User: The target is Proline rich 5, from Tetrapoda, possibly a single domain of it: RQLLKTELGSFFTEYLQNQLLTKGMVILRDKIRFYEGQKLLDSLAETWDFFFSDVLPTLQAIFYPVQGKEPSVRQLALLHFRNTITLSVKLEDALARAHARVPPAIVQMLLVLQ

The starting binder is an antibody Fv: VH: QVQLQESGPGLVKPSETLSLTCTVSGFSVRLSSWHWVRQAPGKGLEWLGVINILGKATYNTPFTSRLTISVDTSKNQFSLKLSSVTAADTAVYYCARLVYDDSSHWGQGTLVTVSS VL: EIVLTQSPDFQSVTPKEKVTITCRASQSVGDDLHWYQQKPDQSPKLLIKHASTLESGIPSRFSGSGSGTDFTLTINSLEAEDAATYYCQQGSGSTVTFGQGTKLEIK

Co-folded model of the target and the binder:
Amino acid sequence: RQLLKTELGSFFTEYLQNQLLTKGMVILRDKIRFYEGQKLLDSLAETWDFFFSDVLPTLQAIFYPVQGKEPSVRQLALLHFRNTITLSVKLEDALARAHARVPPAIVQMLLVLQ
Amino acid sequence: QVQLQESGPGLVKPSETLSLTCTVSGFSVRLSSWHWVRQAPGKGLEWLGVINILGKATYNTPFTSRLTISVDTSKNQFSLKLSSVTAADTAVYYCARLVYDDSSHWGQGTLVTVSS
Amino acid sequence: EIVLTQSPDFQSVTPKEKVTITCRASQSVGDDLHWYQQKPDQSPKLLIKHASTLESGIPSRFSGSGSGTDFTLTINSLEAEDAATYYCQQGSGSTVTFGQGTKLEIK
């Protein structure tokens, strides 16, 4: 019971984090997955702003007590965003357009997800 | 207040490499795509290529084997190298930012003459 | 490869007349079509962006219209200083294309 609370609770928390992140990122991806070109850049910029300004701080507030645990909820969320969203859209094609206007949020995203 | 200024030799010998540099002021060179355009005397505008924020260049088809566009972020510059030049490469060369969010920006142009 | 074909190549025009220049794209460019004015020994100057948006500082006698493949630049009352060469330009894909140019002269 004490052991279940400490070890199982930590394990259960990790499971819930991954479930929330997987489903959340799929929802965000599906809003933009068919966009291309400038529309993709603008939509991805909005999605990143929402994720980085709202979702990420909220996740950190919900799961804050798990200090020192690797990977952190921040690291997991960034990895899920990169793998589920950034790598699944035609970002390179959109950036290769001759007149592409690159929103500041896209530059920030690329720097953070390095 | 984006400003662009071309610099480089005005005379290049046939078969050698034409090398130009564009100095960017008022904007970070790594945060936009950058273009080279040329105009032979009495002729129209000819797009040469672009380099994007990922550092990937795309070239107009006739130039893919001879043209290199690169960026130097430490100097806030981007450059053009055109190898194996002939008299047909004599032109005014422009550097430009062609993202129409706030305007287009062009350098003043520099004439490069290919002659012995 | 998207080819832009302007018409006419050359036009001699009386002041105060209306001038129409067309640009046809070999495939759709949406509204990613822009118009430039170039006077001798000068850099090109943007007039119209995104087919119909007048650039800041450009006189209202200039206007643009069209979408897809067929575009028009109009000068409603030609002034002497409008003698120049005019280019359309597209960048809807990974490459940029200019039209061949239309030279306007004043009679």
């Amino acid at each position: 019971r004490q052991l279940l609370k400490t070890e199982l609770g930590s394990f259960f928390t990790e499971y819930l984090q991954n479930q929330l992140l997987t489903k959340g990122m799929v929802i965000l991806r599906d809003k933009i997955r068919f966009y291309e070109g400038q529309k993709l850049l603008d939509s991805l910029a909005e999605t990143w702003d929402f994720f980085f300004s709202d979702v990420l701080p909220t996740l950190q507030a919900i799961f804050y007590p798990v200090q020192g645990k690797e990977p952190s909820v921040r690291q997991l969320a960034l990895l899920h965003f990169r793998n589920t969203i950034t790598l699944s859209v035609k970002l390179e094609d959109a950036l290769a357009r001759a007149h592409a206007r690159v929103p500041p949020a896209i530059v920030q995203m690329l720097l953070v997800l390095q | 207040q984006v400003q662009l200024q071309e610099s480089g030799p005005g005379l290049v010998k046939p078969s050698e490499t034409l090398s130009l540099t564009c100095t960017v002021s008022g904007f970070s060179v790594r945060l936009s795509s950058w273009h080279w355009v040329r105009q032979a005397p009495g002729k129209g505008l000819e797009w040469l290529g672009v380099i994007n924020i990922l550092g990937k260049a795309t070239y107009n088809t006739p130039f893919t084997s001879r043209l290199t566009i690169s960026v130097d972020t430490s100097k806030n510059q981007f450059s053009l190298k055109l190898s194996s030049v002939t008299a047909a490469d004599t032109a005014v060369y422009y550097c430009a930012r062609l993202v129409y969010d706030d305007s287009s920006h062009w350098g003043q142009g520099t004439l490069v003459t290919v002659s012995s | 490869e998207i080819v832009l074909t302007q018409s006419p190549d050359f036009q001699s025009v009386t002041p105060k007349e209306k001038v129409t220049i067309t640009c046809r794209a070999s495939q759709s460019v949406g509204d990613d079509l822009h118009w430039y004015q170039q006077k001798p020994d000068q850099s090109p100057k943007l007039l119209i962006k995104h087919a119909s948006t007048l650039e800041s500082g450009i006189p209202s006698r200039f206007s643009g219209s069209g979408s897809g493949t067929d575009f028009t630049l109009t000068i409603n009352s030609l002034e002497a200083e409008d003698a120049a060469t005019y280019y359309c330009q597209q960048g809807s894909g990974s490459t940029v294309t200019f039209g061949q140019g239309t030279k306007l002269e004043i009679k």

Where do they meet?

Reply: The site is the target loop from Arg97 to Val102 and the helices beside it. H: and L: mark the antibody's heavy and light chains, target residues have no prefix, and numbering is sequential along each chain.

H:His35 and L:Gly93 hydrogen-bond to the backbone of Ala98. His99 lies against H:Tyr100 and forms hydrogen bonds with L:Asp32 and L:Gln89, while Arg101 makes a salt bridge with H:Asp101. Nearby, H:Leu31, H:Ile53 and H:Leu54 cover a hydrophobic patch formed by Leu95, Val102 and Val107. All structures and binding effects here are computed, not measured.

User: The first candidate combines H:V50Y and H:N52Y in CDR-H2. How does it fare?

Reply: H:Val50 only grazes Ala98, and H:Asn52 brushes Leu95 and Ala96. The pair is predicted to be tolerated without a gain, so the starting design stays. H:Tyr50 rests on Ala96 and Ala98 and hydrogen-bonds to the Ala96 backbone. H:Tyr52 covers Leu95 and Ala96 and bonds to Glu92, which also gains a salt bridge with H:Lys56. The cost of burying polar groups may offset these added contacts.

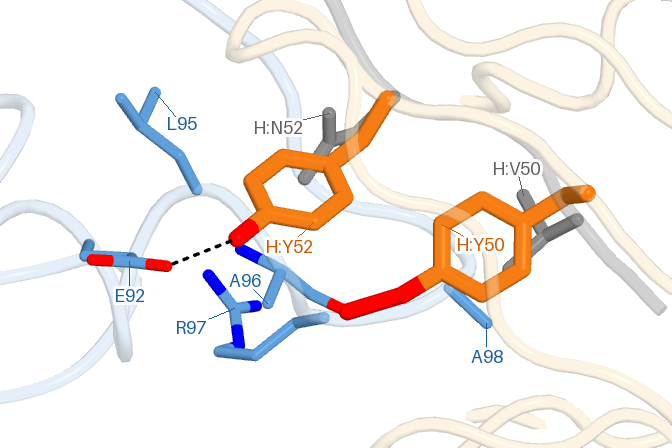
H:V50Y and H:N52Y near Glu92, Leu95, Ala96 and Ala98, with old side chains gray, new ones orange and target residues blue. These views use one predicted model apiece and draw its polar contacts as dashes; the text goes by what most predictions agree on, which may be fewer bonds.

User: What about H:V99T in CDR-H3?

Reply: H:Val99 sits against Arg101. The substitution is expected to enhance affinity and is carried forward. Threonine keeps the same contact, so the contacts alone do not explain the gain. It has nearly the shape of valine, and its hydroxyl may be better suited to the polar surroundings of an arginine.

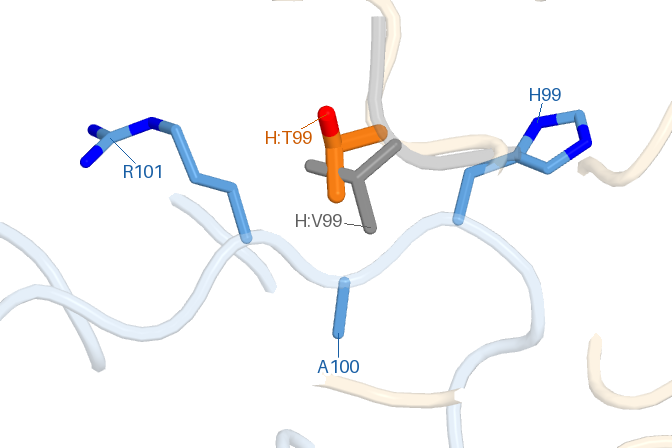
H:V99T beside His99, Ala100 and Arg101.

User: And adding H:S33P with L:S94K?

Reply: Both serines make only faint contact, H:Ser33 in CDR-H1 with Ala98 and Ala100, and L:Ser94 in CDR-L3 with Ala96 through Ala98. This candidate is a better predicted binder and becomes the best design so far. The proline settles on Ala100 and the lysine on Ala96. The ring and the lysine's hydrocarbon stretch plausibly suit these small nonpolar residues, though neither substitution can be credited alone.

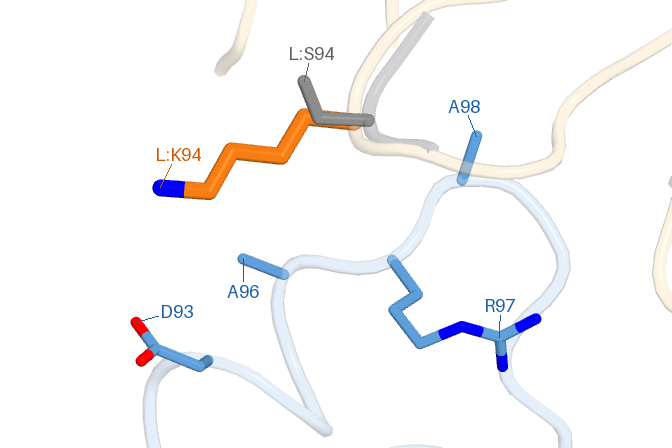
L:S94K with Asp93, Ala96, Arg97 and Ala98.

User: What happens with H:D101E and L:G91L?

Reply: H:Asp101 in CDR-H3 lies against Arg101, and L:Gly91 in CDR-L3 just reaches Ala98 and His99. Together the changes are predicted to be severely damaging, and they are dropped. The glutamate hardly meets Arg101. The leucine contacts His99, but that histidine loses its packing with H:Tyr100 and its hydrogen bonds to L:Asp32 and L:Gln89. Added bulk may be displacing its partners.

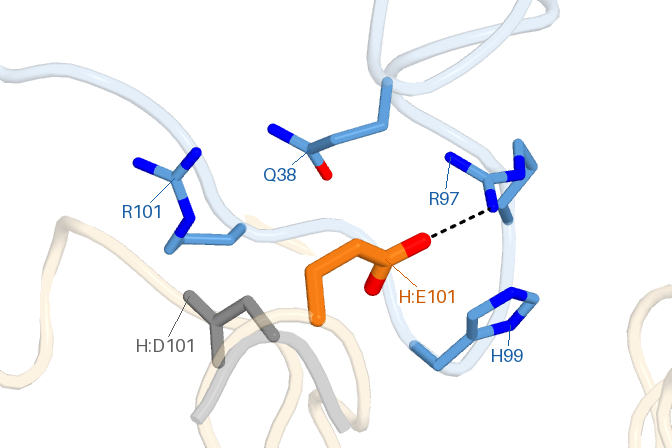
H:D101E near Gln38, His99 and Arg101, with the old binder laid onto the new pose.

User: How do H:R30L and H:L54Y compare?

Reply: H:Arg30 in CDR-H1 skims Val107 and Leu111, while H:Leu54 in CDR-H2 rests on Glu92 and Leu95. This is a far poorer predicted binder than the best design so far, which stands. The variant cannot be placed reliably on the target, so its contacts are unknown. Tyrosine may be too large here, or the arginine's charge may matter.

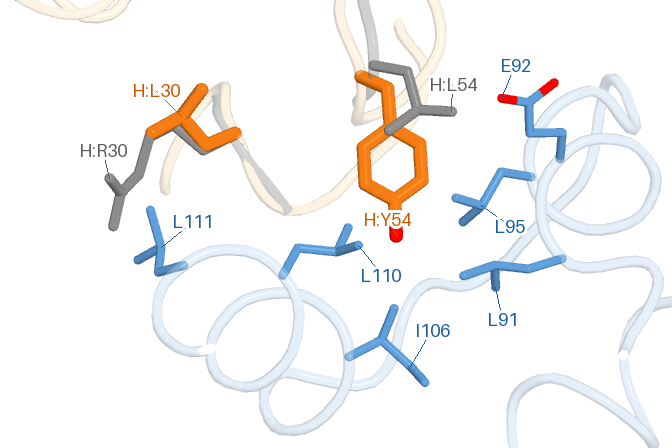
H:R30L and H:L54Y laid onto the earlier design's pose, near Glu92, Leu95, Leu110 and Leu111.

User: What does H:T99D do?

Reply: H:Thr99 leans on Arg101. Aspartate is expected to hurt, so threonine stays. Despite its opposite charge, the new residue scarcely reaches the arginine. H:Pro33 also loses its contact with Ala100, and H:Asn52 loses a hydrogen bond that it makes to the Leu95 backbone in the best design so far. Of the residues tried at H:99, threonine may best combine a branched shape with mild polarity.

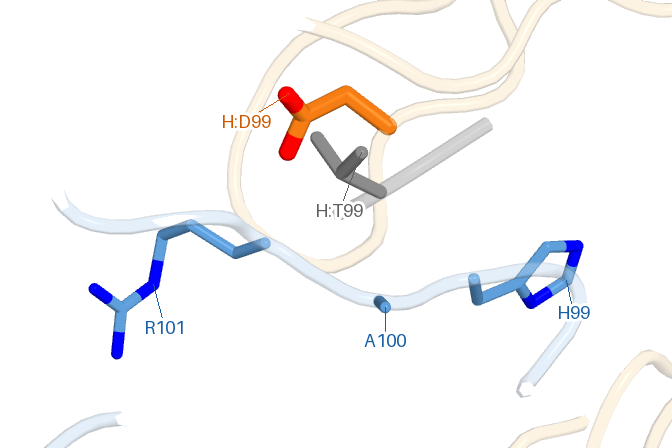
H:T99D alongside His99, Ala100 and Arg101.

User: What about H:N52D with H:I53N in CDR-H2?

Reply: H:Asn52 makes that bond to Leu95, and H:Ile53 covers Leu95 and Val102. The pair is expected to reduce affinity sharply and is set aside. H:Asp52 meets Ala96, while H:Asn53 contacts Leu95 and bonds to its backbone but no longer covers Val102. Among other shifts, L:Asp32 gains a salt bridge with Arg97 and L:Lys94 leaves Ala96. New polar contacts probably cannot make up for lost hydrophobic cover, although the added charge could also contribute.

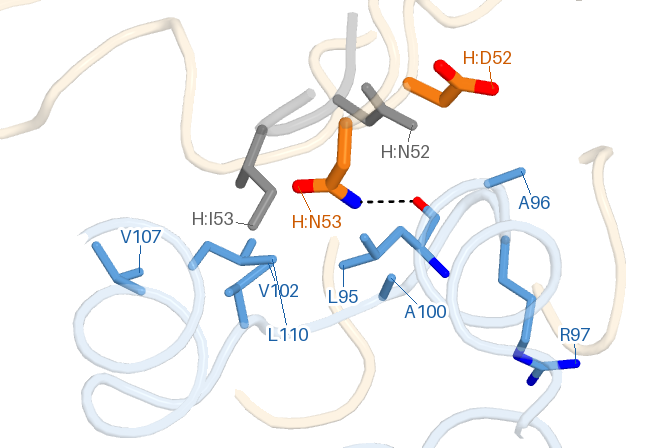
H:N52D and H:I53N among Leu95, Ala96, Val102 and Leu110.

User: And H:L54T by itself?

Reply: H:Leu54 lies across Glu92 and Leu95. Threonine is predicted to be damaging, and leucine is retained. The shorter side chain loses Glu92 and only brushes Leu95, suggesting that this position needs enough nonpolar length to reach the helix.

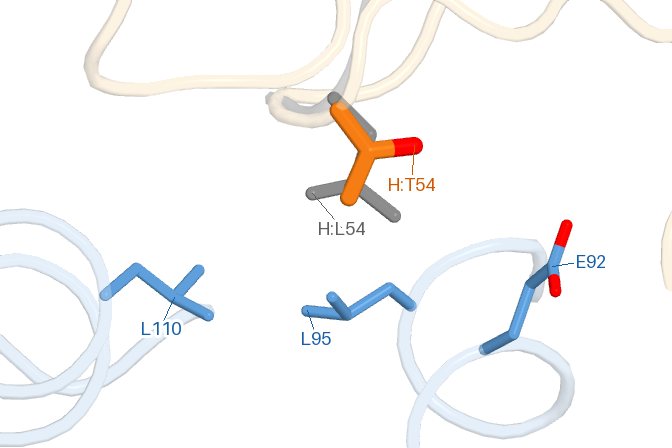
H:L54T with Glu92, Leu95 and Leu110.

User: How does L:V96Y in CDR-L3 fare?

Reply: L:Val96 makes marginal contact with Ala98 and His99. The substitution is expected to hurt badly, so it is not kept. No dependable binding arrangement emerges to explain why. One possibility is that the space beside the target loop holds a valine but not an aromatic ring, since light contact need not mean spare room.

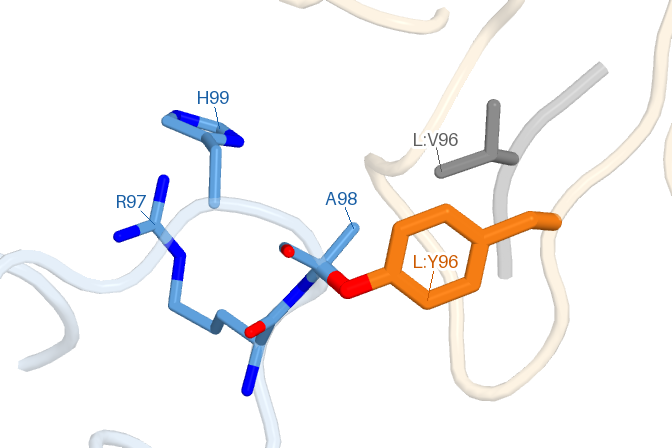
L:V96Y near Arg97, Ala98 and His99.

User: What of L:G91K and L:S92Q in the same loop?

Reply: L:Gly91 grazes Ala98 and His99, and L:Ser92 grazes Arg97. The candidate is a much poorer predicted binder, leaving the best design so far unchanged. Its placement is too uncertain to describe contacts. Lysine could crowd His99 or bring positive charge too close to Arg97, but the glutamine's share cannot be separated.

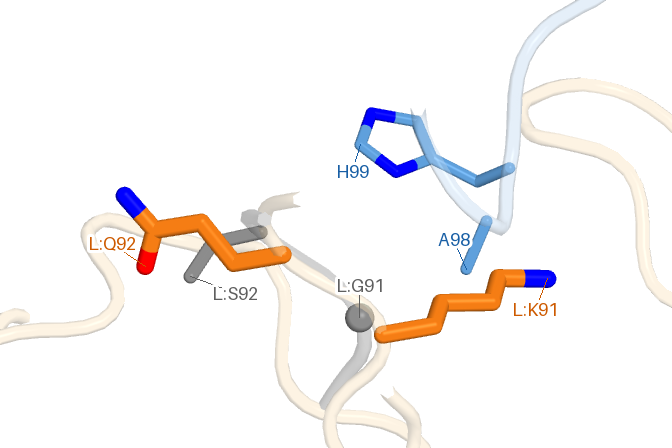
L:G91K and L:S92Q beside Ala98 and His99.

User: What follows from H:L98I with H:D101G in CDR-H3?

Reply: H:Leu98 lightly touches Ala98 and His99, and H:Asp101 rests on Arg101. These substitutions are predicted to be tolerated, with no advantage, and are not adopted. Isoleucine sits more closely against His99, while glycine gives up most contact with Arg101 and H:Asn52 loses its bond to Leu95. Gains and losses may cancel, or each may be minor.

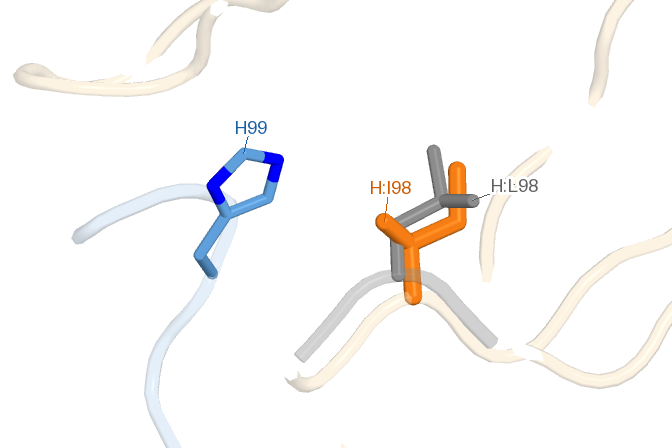
H:L98I next to His99.

User: And L:G91P together with L:K94V?

Reply: L:Gly91 is at the fringe of Ala98 and His99, and L:Lys94 lies on Ala96. Affinity is expected to fall steeply, so both old residues stay. Valine preserves the Ala96 contact and proline presses on His99, but the hydrogen bonds from L:Asp32 to His99 and from H:Asn52 to Leu95 disappear. Proline may distort a loop that relies on glycine's flexibility, though valine could share the blame.

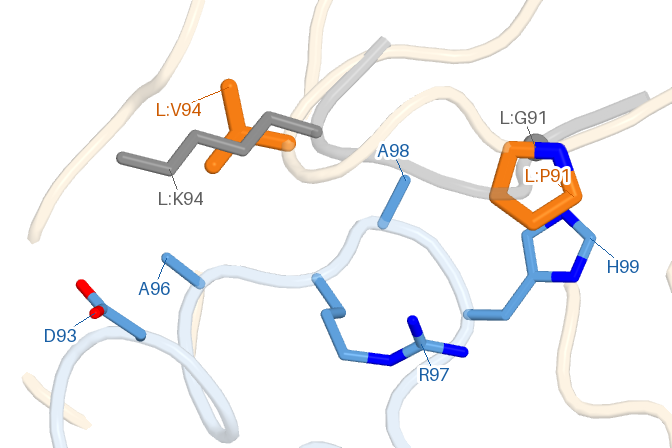
L:G91P and L:K94V along Ala96, Arg97, Ala98 and His99.

User: How about H:L98T with L:D32S?

Reply: H:Leu98 skims Ala98 and His99, while L:Asp32 in CDR-L1 hydrogen-bonds to His99. The pair is expected neither to help nor to hurt, and the best design so far remains. The serine has no stable target contact, and His99 also loses its L:Gln89 bond and its packing with H:Tyr100. In exchange, it gains a hydrogen bond with H:Thr98 and a backbone-to-backbone bond with H:Tyr100. His99 can apparently trade one set of polar partners for another.

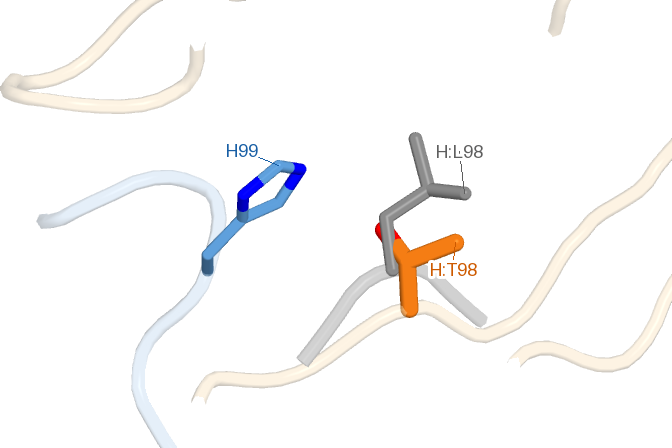
H:L98T shown with His99.

User: What do H:P33G and L:K94S do?

Reply: H:Pro33 covers Ala100, and L:Lys94 covers Ala96. The changes are expected to reduce affinity and are discarded. Glycine makes no lasting contact, and the restored serine only brushes Ala96 through Ala98. This supports the value of covering those alanines, again without showing which position matters more.

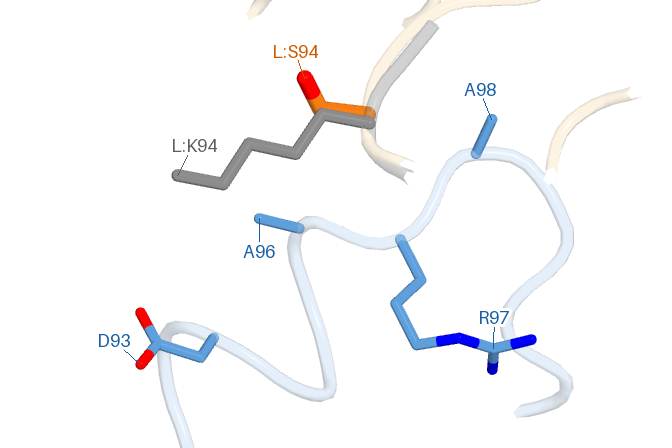
L:K94S near Asp93, Ala96, Arg97 and Ala98.

User: What about H:L31R with H:Y100F?

Reply: H:Leu31 in CDR-H1 rests on Val107, and H:Tyr100 in CDR-H3 on His99. The combination is predicted to be advantageous and becomes the best design so far. Both new residues keep those contacts, while H:Pro33 no longer sits against Ala100, nor H:Thr99 against Arg101, so the contacts do not account for the gain. Arginine may cover Val107 while keeping its charge in water, and the tyrosine hydroxyl seems dispensable, but neither effect is isolated.

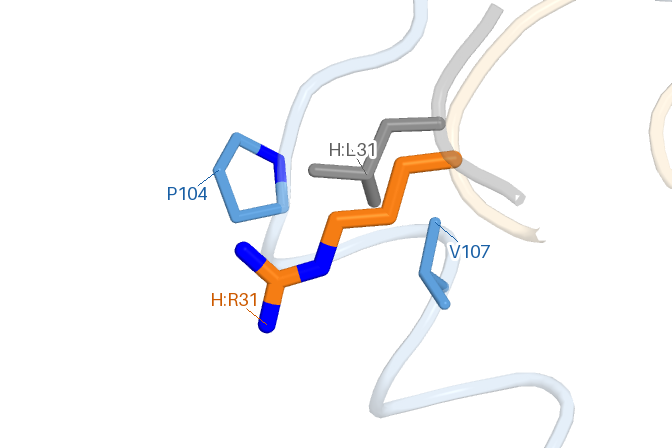
H:L31R beside Pro104 and Val107.

User: And H:I53L with L:G91H?

Reply: H:Ile53 now contacts Leu95, Val102 and Leu110, while L:Gly91 just reaches Ala98 and His99. This pair is predicted to be strongly damaging and is not carried forward. Leucine covers the same patch, and H:Arg30 and H:Arg31 gain contacts nearby. The new histidine lies against His99 and hydrogen-bonds to it, but L:Asp32 and L:Gln89 lose their bonds there. Since His99 accepts other partners in an earlier candidate, crowding at L:91 is a likelier cause than those lost bonds alone.

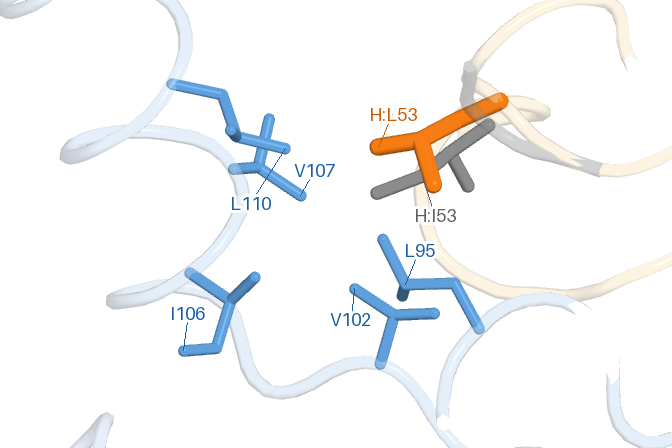
H:I53L among Leu95, Val102, Val107 and Leu110.

User: Which design is best overall?

Reply: It carries H:L31R, H:S33P, H:V99T, H:Y100F and L:S94K, and is a far better predicted binder than the start, with a confidently modelled interface: VH: QVQLQESGPGLVKPSETLSLTCTVSGFSVRRSPWHWVRQAPGKGLEWLGVINILGKATYNTPFTSRLTISVDTSKNQFSLKLSSVTAADTAVYYCARLTFDDSSHWGQGTLVTVSS VL: EIVLTQSPDFQSVTPKEKVTITCRASQSVGDDLHWYQQKPDQSPKLLIKHASTLESGIPSRFSGSGSGTDFTLTINSLEAEDAATYYCQQGSGKTVTFGQGTKLEIK

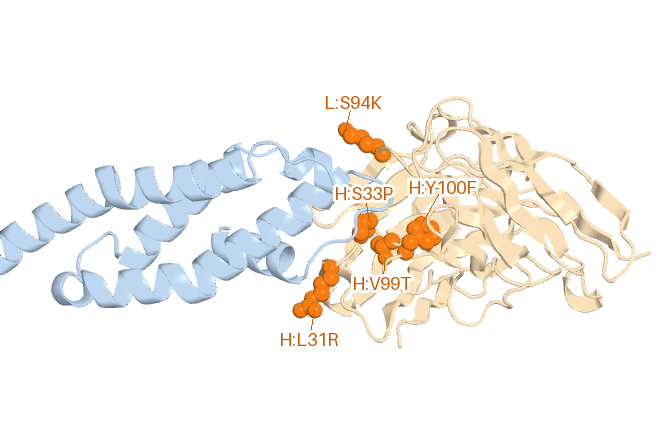
The whole final complex, with the target pale blue, the binder pale orange and side chains that differ from the start as orange spheres.

User: What does this target want from a binder?

Reply: The predictions favor a close polar fit around the target loop with hydrophobic cover beside it. H:His35 and L:Gly93 hold the Ala98 backbone. His99 takes an aromatic neighbor at H:100 and hydrogen-bond partners, here L:Asp32 and L:Gln89, while H:Asp101 meets Arg101. Aliphatic side chains at H:53 and H:54 suit the patch around Leu95, and a long side chain at H:31 covers Val107. Threonine is preferred to valine or aspartate at H:99, and H:Pro33 and L:Lys94 are favored as a pair.

The predictions disfavor threonine at H:54, aspartate and asparagine together at H:52 and H:53, and tyrosine at L:96. Every candidate replacing L:Gly91 is a far poorer predicted binder, though each carries a second substitution. The safer choice is to keep these light-chain positions small and the heavy-chain patch nonpolar, because extra contacts alone do not ensure higher predicted affinity.